The starting design is a 119-residue nanobody that lies across a helical patch and the neighboring strand of an antibiotic biosynthesis monooxygenase from an Acidimicrobiaceae bacterium.

Target: MITVIARWVADEGKDGELESLLGQLAVASRSEKGCIAYQPLRHKEEKNVFAICEQYVDEDAFEDHKNSSHFQELVIARALPLLAERQVDVFSNI

Starting nanobody: QVQLQESGGGLVQAGGSLRLSCAASGTISDSDYIGWYRQAPGKQREWVAGIIGSDRTYYADFVKGRFTISRDNAKNTVFLQMNSLKPEDTAVYYCNRFSFSGSSPTSPWGKGTQVTVSS

Predicted complex (target, then binder):
Amino acid sequence: MITVIARWVADEGKDGELESLLGQLAVASRSEKGCIAYQPLRHKEEKNVFAICEQYVDEDAFEDHKNSSHFQELVIARALPLLAERQVDVFSNI
Amino acid sequence: QVQLQESGGGLVQAGGSLRLSCAASGTISDSDYIGWYRQAPGKQREWVAGIIGSDRTYYADFVKGRFTISRDNAKNTVFLQMNSLKPEDTAVYYCNRFSFSGSSPTSPWGKGTQVTVSS
Repeated sequence: MITVIARWVADEGKDGELESLLGQLAVASRSEKGCIAYQPLRHKEEKNVFAICEQYVDEDAFEDHKNSSHFQELVIARALPLLAERQVDVFSNI
Repeated sequence: QVQLQESGGGLVQAGGSLRLSCAASGTISDSDYIGWYRQAPGKQREWVAGIIGSDRTYYADFVKGRFTISRDNAKNTVFLQMNSLKPEDTAVYYCNRFSFSGSSPTSPWGKGTQVTVSS
């Protein structure tokens, strides 16, 4: 089991659009066979700062997520252009 | 940490061609995504094309076969071949990297390279 923590910072004025995209991405990602959890989060104080807490059964399941049509459509084509910054960390569960 | 630098922009007449380069400071992993984006003055940054590895390529609908993304044999440069250029392609073009395997550092946008297409 692996956990992925992503931190995405929206460009000024793009936080509403990013939040909407993350909602769509969460619905689509939760339908993946190997996706255990997919939870977008909004920072309580910094309106443009978001996180995504993701869990997958194994590394192959995470690879399937990255190769999915919804990843291409929602992350690559739509979300990335809205971001000022991004960081992704991958963890093995203890 | 791999850093990216855009080059190859310039002034070209409509119907012309340009080849943009995204040069990395080191080898880009086969699991990394490299994307080209563009931003015209006063407009949102928009996705143009992307590549994962050497041959998994993706294009925005407005490209319509005019642009080709590719990667060199040393895996440290990604190219955007732009053909049949139109005035609406005028923008600053940026590349950015997304690591799909392991941890990635923060990936801010670079200075970009200006493409100007005259009518």

Numbering is sequential along each chain, not by an antibody scheme. The binder's Y33, Y37 and W47 cover the target's hydrophobic I76, A77, L80 and P81, while its R45 forms a salt bridge with target D11. CDR2 meets target N67 and Q72, and CDR3 reaches from target K66 and F71 to the strand around R86. All structures and effects on binding here are computed rather than measured, so treat them as plausible guesses.

## Design 1: P108Y

The binder's P108, late in CDR3, only grazes target A84. With P108Y, predicted binding suffers badly. No reliable pose emerges, so contacts cannot explain the loss, though the loop may need proline's shape or lack room for tyrosine.

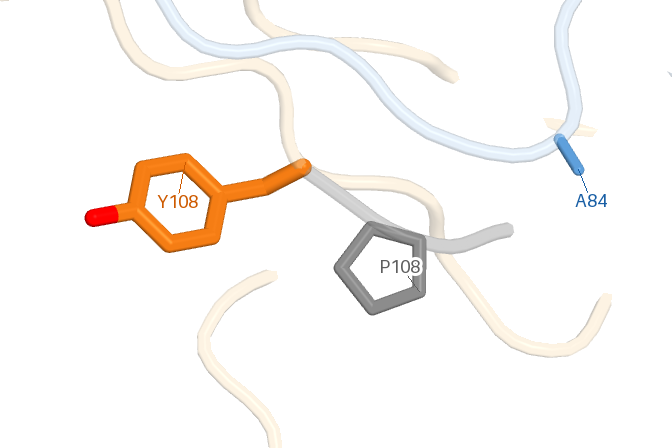
P108Y overlaid on the parent pose, with the old side chain gray, the new one orange and target A84 blue. Here and below, any dashes link polar atoms that lie close in one sampled model; the discussion ignores those that don't recur across predictions.

## Design 2: F98S and F100Q

Binder F98 rests against target F71, L80, R86 and V88, while binder F100 contacts target K66 and F71. The computed effect of F98S with F100Q is strongly unfavorable, and the binder cannot be placed with confidence. Lost hydrophobic packing is a likely cause, but the changes are not separated here.

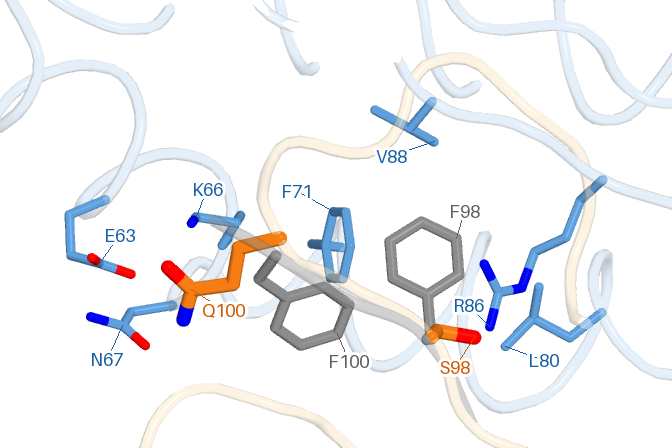
F98S and F100Q overlaid on the parent pose near target K66, F71, L80 and R86.

## Design 3: S103N and P105A

Binder S103 skims target V88, D89 and V90, and binder P105 skims target R86 and Q87. Given S103N and P105A, the nanobody is expected to bind about as before. N103 hydrogen bonds to the target's V90 backbone, but binder W109 loses its packing on target A84, perhaps an even trade. Neither change is kept.

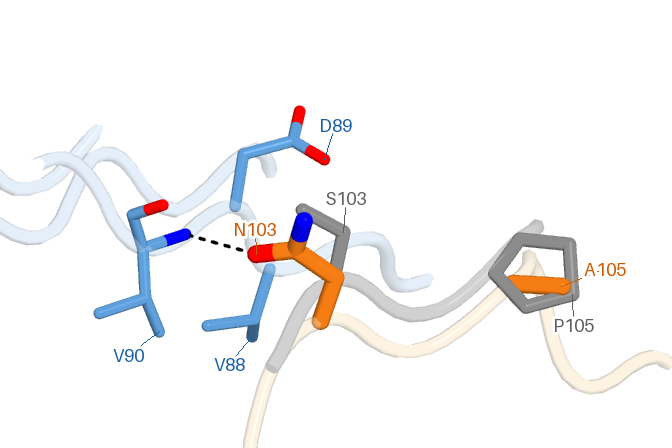
S103N and P105A with target V88, D89 and V90.

## Design 4: S101E and S103L

Binder S101 lightly touches target E63 and K66, and binder S103 sits at the edge of the strand. The binder bearing S101E and S103L is predicted to stick far worse than the parent sequence. There is no trustworthy pose, so repulsion from target E63 or an exposed leucine are only guesses.

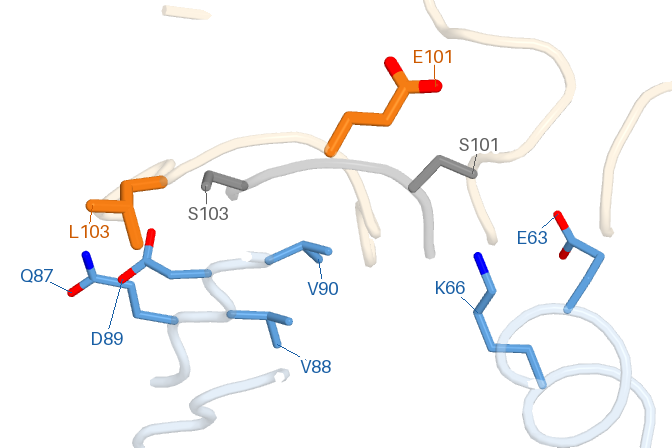
S101E and S103L overlaid on the parent pose near target E63, K66, V88 and D89.

## Design 5: F100D

Binder F100 lies against target K66 and F71, and its backbone hydrogen bonds to that lysine. Modeling suggests that with F100D the binder gains affinity. D100 forms a salt bridge with target K66, which apparently outweighs the nearby negative charge of target E63 and some lost strand contacts. Binder Q44 also gains a hydrogen bond to target K14. This becomes the parent sequence.

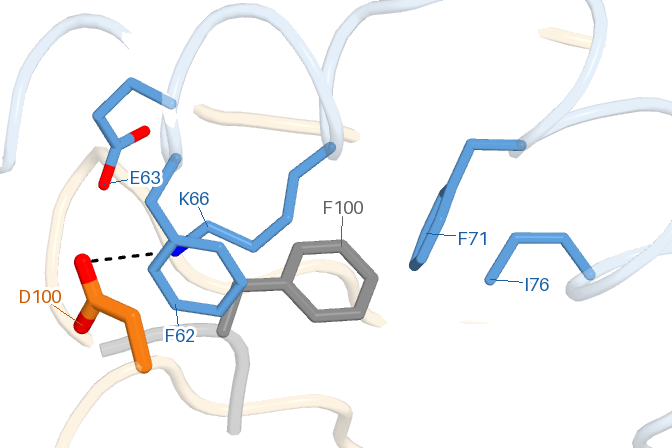
F100D among target F62, E63, K66 and F71.

## Design 6: Y58Q and P108G

Binder Y58 leans on target Q72, and binder P108 now leans on target E85. With Y58Q and P108G, predicted binding suffers. Q58 keeps its contact and adds a hydrogen bond, whereas G108 only brushes target A84, and binder T106 loses its backbone pairing with target R86. That suggests a loosened CDR3, although the glycine is not tested alone.

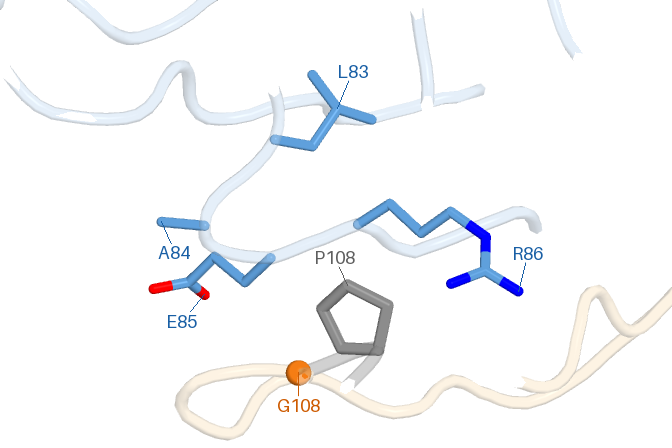
P108G beside target L83, A84, E85 and R86.

## Design 7: Y33I

In CDR1, Y33 contacts target I76. The predicted effect of Y33I is favorable. I33 reaches both F71 and I76 on the target, so a compact, branched side chain seems to fit this greasy patch better. The change is carried forward.

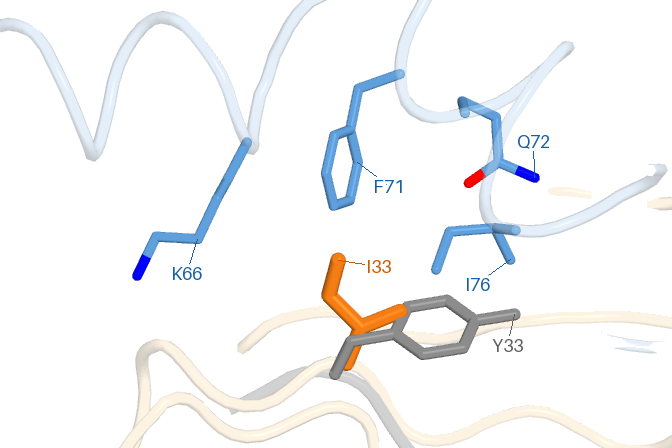
Y33I with target F71, Q72 and I76.

## Design 8: I52K and Y58W

In CDR2, I52 hardly reaches target N67, and Y58 rests on target Q72. With I52K and Y58W, the nanobody is expected to bind more readily. K52 makes a salt bridge with target E63 and a hydrogen bond to target N67, while W58 stays on target Q72. Binder D100 also no longer sits close to target E63. Better charge pairing is a plausible reason, though either change could contribute. Both join the parent sequence.

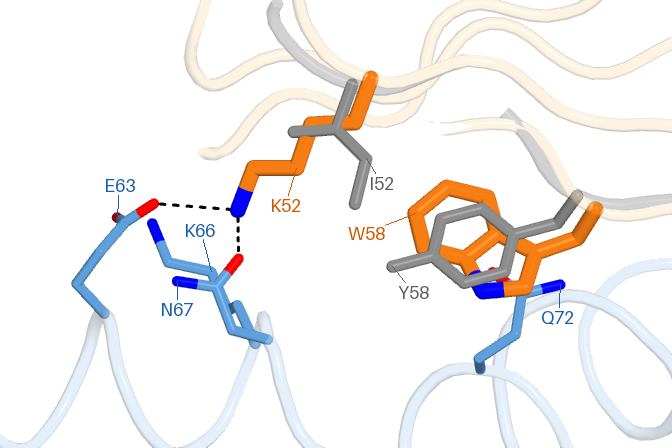
I52K and Y58W with target E63, K66, N67 and Q72.

## Design 9: S101D and S103N

Binder S101 now has no lasting target contact, and the backbone of binder S103 hydrogen bonds to target Q87. The binder bearing S101D and S103N is predicted to stick better than the parent sequence. Neither new residue holds a contact, but binder T106 gains packing on target E85 and Q87 and a hydrogen bond to the latter. The benefit may be indirect, through loop shape. Both changes are kept.

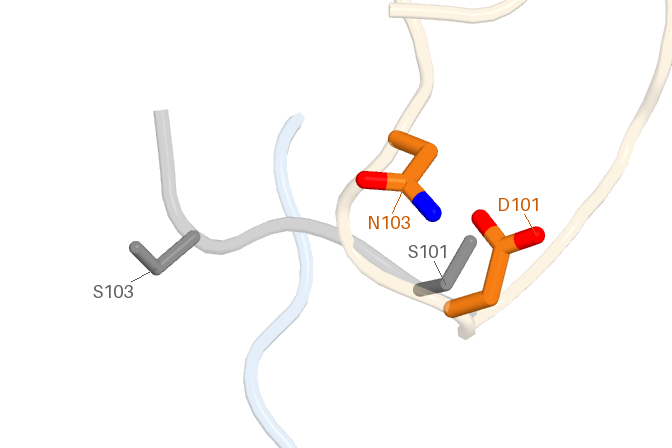
S101D and S103N, with the old binder overlaid on the new pose and no target residue near enough to draw.

## Design 10: R56S and W58Q

Binder R56 hydrogen bonds to target N67, and binder W58 covers target Q72. Modeling suggests that after R56S and W58Q the binder roughly retains its affinity. S56 lets go of the target, while Q58 still touches target Q72, now joined by binder W47. Both positions look tolerant, and the parent sequence stays.

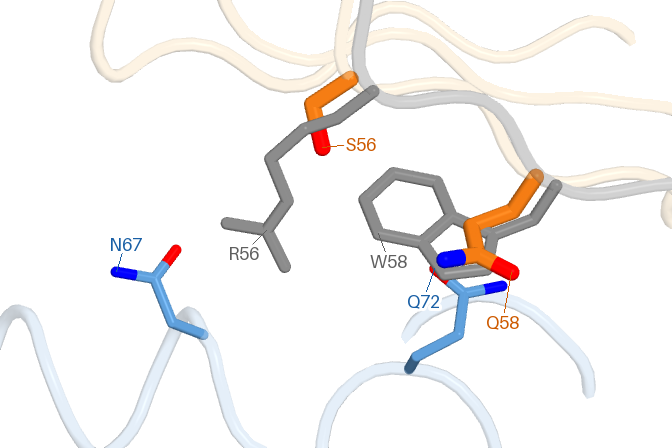
R56S and W58Q with target N67 and Q72.

## Design 11: W58Y and T106L

Binder W58 sits on target Q72. Binder T106 contacts target E85, hydrogen bonds to target Q87 and pairs backbones with target R86. With W58Y and T106L, predicted binding suffers severely, and no dependable pose remains. Since earlier parents carry tyrosine at 58, losing the threonine is the likelier cause.

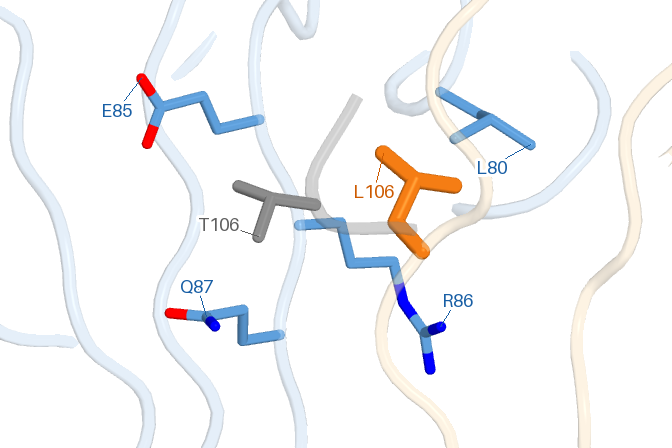
T106L overlaid on the parent pose near target E85, R86 and Q87.

## Design 12: F98I

Binder F98 nestles among target F71, V75, I76, L80 and R86. The computed effect of F98I is unfavorable. I98 no longer reaches target V75 or R86, and binder S99 loses its backbone hydrogen bond to that arginine. Isoleucine is hydrophobic but probably too small to fill the ring's space.

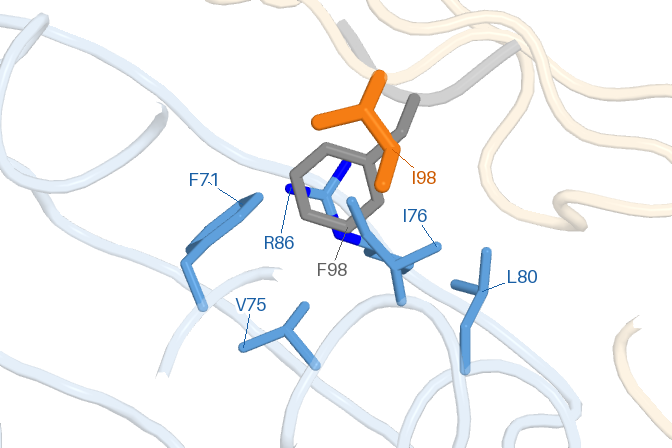
F98I among target F71, V75, I76, L80 and R86.

## Design 13: R56T and F98Y

Binder R56 bonds to target N67, and binder F98 fills that same pocket. Given R56T and F98Y, the nanobody is expected to bind much as before. T56 makes no lasting contact. Y98 gives up target L80 but keeps the other packing and hydrogen bonds to target R86, consistent with a pocket that prefers an aromatic ring. Neither change is kept.

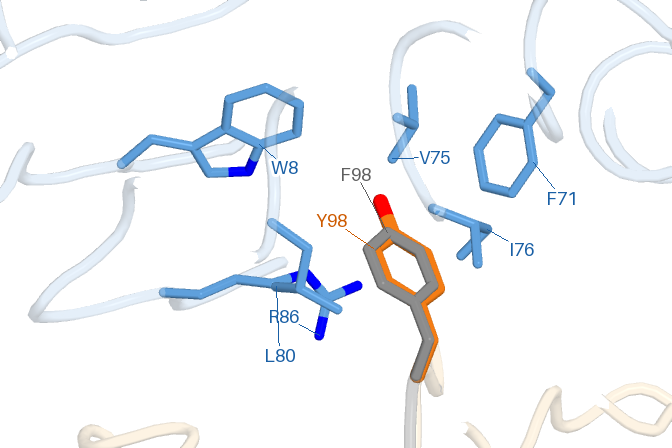
F98Y among target W8, F71, V75, I76, L80 and R86.

## Design 14: D100E and P108T

Binder D100 pairs with target K66 and touches target F62 and V88, while binder P108 rests on target L80, A84 and E85. The binder bearing D100E and P108T is predicted to stick far worse than the parent sequence. E100 loses the salt bridge despite keeping the charge, and T108 only skims the strand. Target R86 swaps its backbone partners on the binder from S99 and T106 to R97 and S107, suggesting a shift of CDR3 that either change could cause.

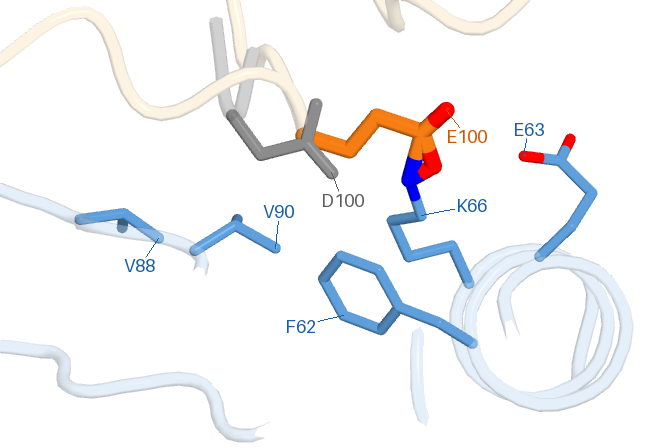
D100E with target F62, E63, K66 and V88.

## Design 15: P108W

Binder P108 again starts against target L80, A84 and E85. Modeling suggests that with P108W the binder loses a great deal of affinity. W108 finds target L80, L83 and R86 and pairs backbones with target A84, but binder T106 loses its hold on target E85 and R86. The bulky ring seems to win its contacts at the expense of the loop's fit.

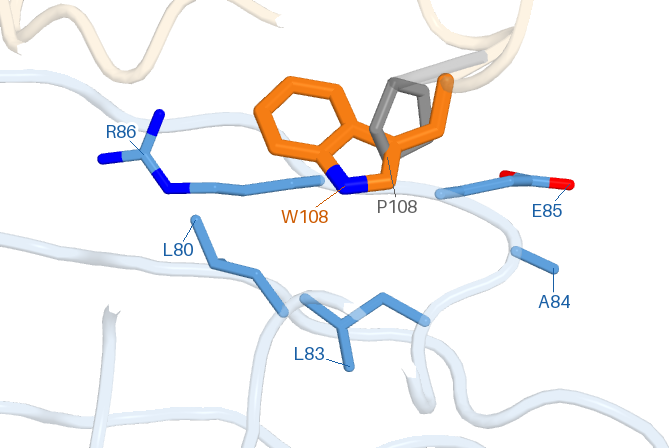
P108W with target L80, L83, A84, E85 and R86.

## Design 16: T106A

Binder T106 grips the target strand from E85 to Q87. With T106A, predicted binding suffers sharply. A106 only grazes target A84 and E85, and binder P108 and W109 both come off target L80. Threonine's small, branched, hydroxyl-bearing side chain probably anchors this stretch of CDR3.

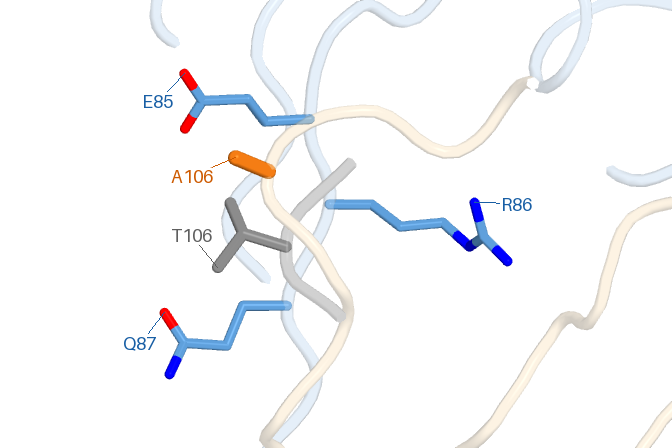
T106A beside target E85, R86 and Q87.

## What the predictions favor

The best overall is design 9, which carries Y33I, I52K, Y58W, F100D, S101D and S103N. It is predicted to bind far better than the start, with a confidently modeled interface.

Final nanobody: QVQLQESGGGLVQAGGSLRLSCAASGTISDSDIIGWYRQAPGKQREWVAGIKGSDRTWYADFVKGRFTISRDNAKNTVFLQMNSLKPEDTAVYYCNRFSDDGNSPTSPWGKGTQVTVSS

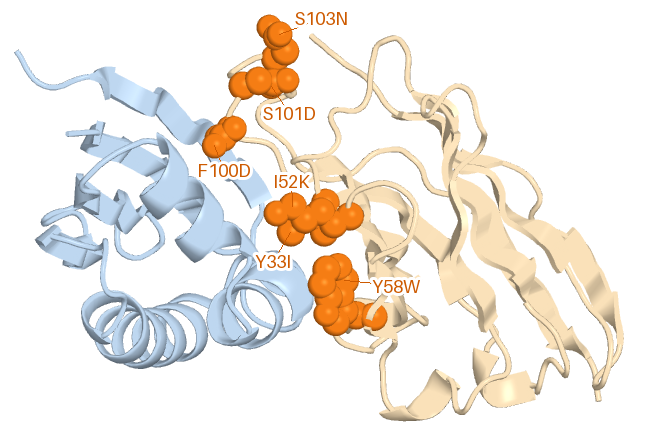
The final complex, with the target pale blue, the binder pale orange and the side chains that differ from the start as orange spheres.

The predictions favor hydrophobic cover for the target's F71 to P81 patch: an aromatic ring at binder position 98, isoleucine at 33, and support from the unvaried framework residues Y37, W47 and W109. Beside that patch they favor complementary charges, with binder D100 facing target K66 and probably binder K52 facing target E63. Along the target strand they favor keeping binder T106 and P108, with the binder's D101 and N103 apparently helping indirectly as a pair. Binder positions 56 and 58 look more forgiving.

Avoid shrinking the binder's ring at 98 or replacing its T106 or P108. Every design that does so has weaker predicted binding, even when the new side chain makes contacts of its own.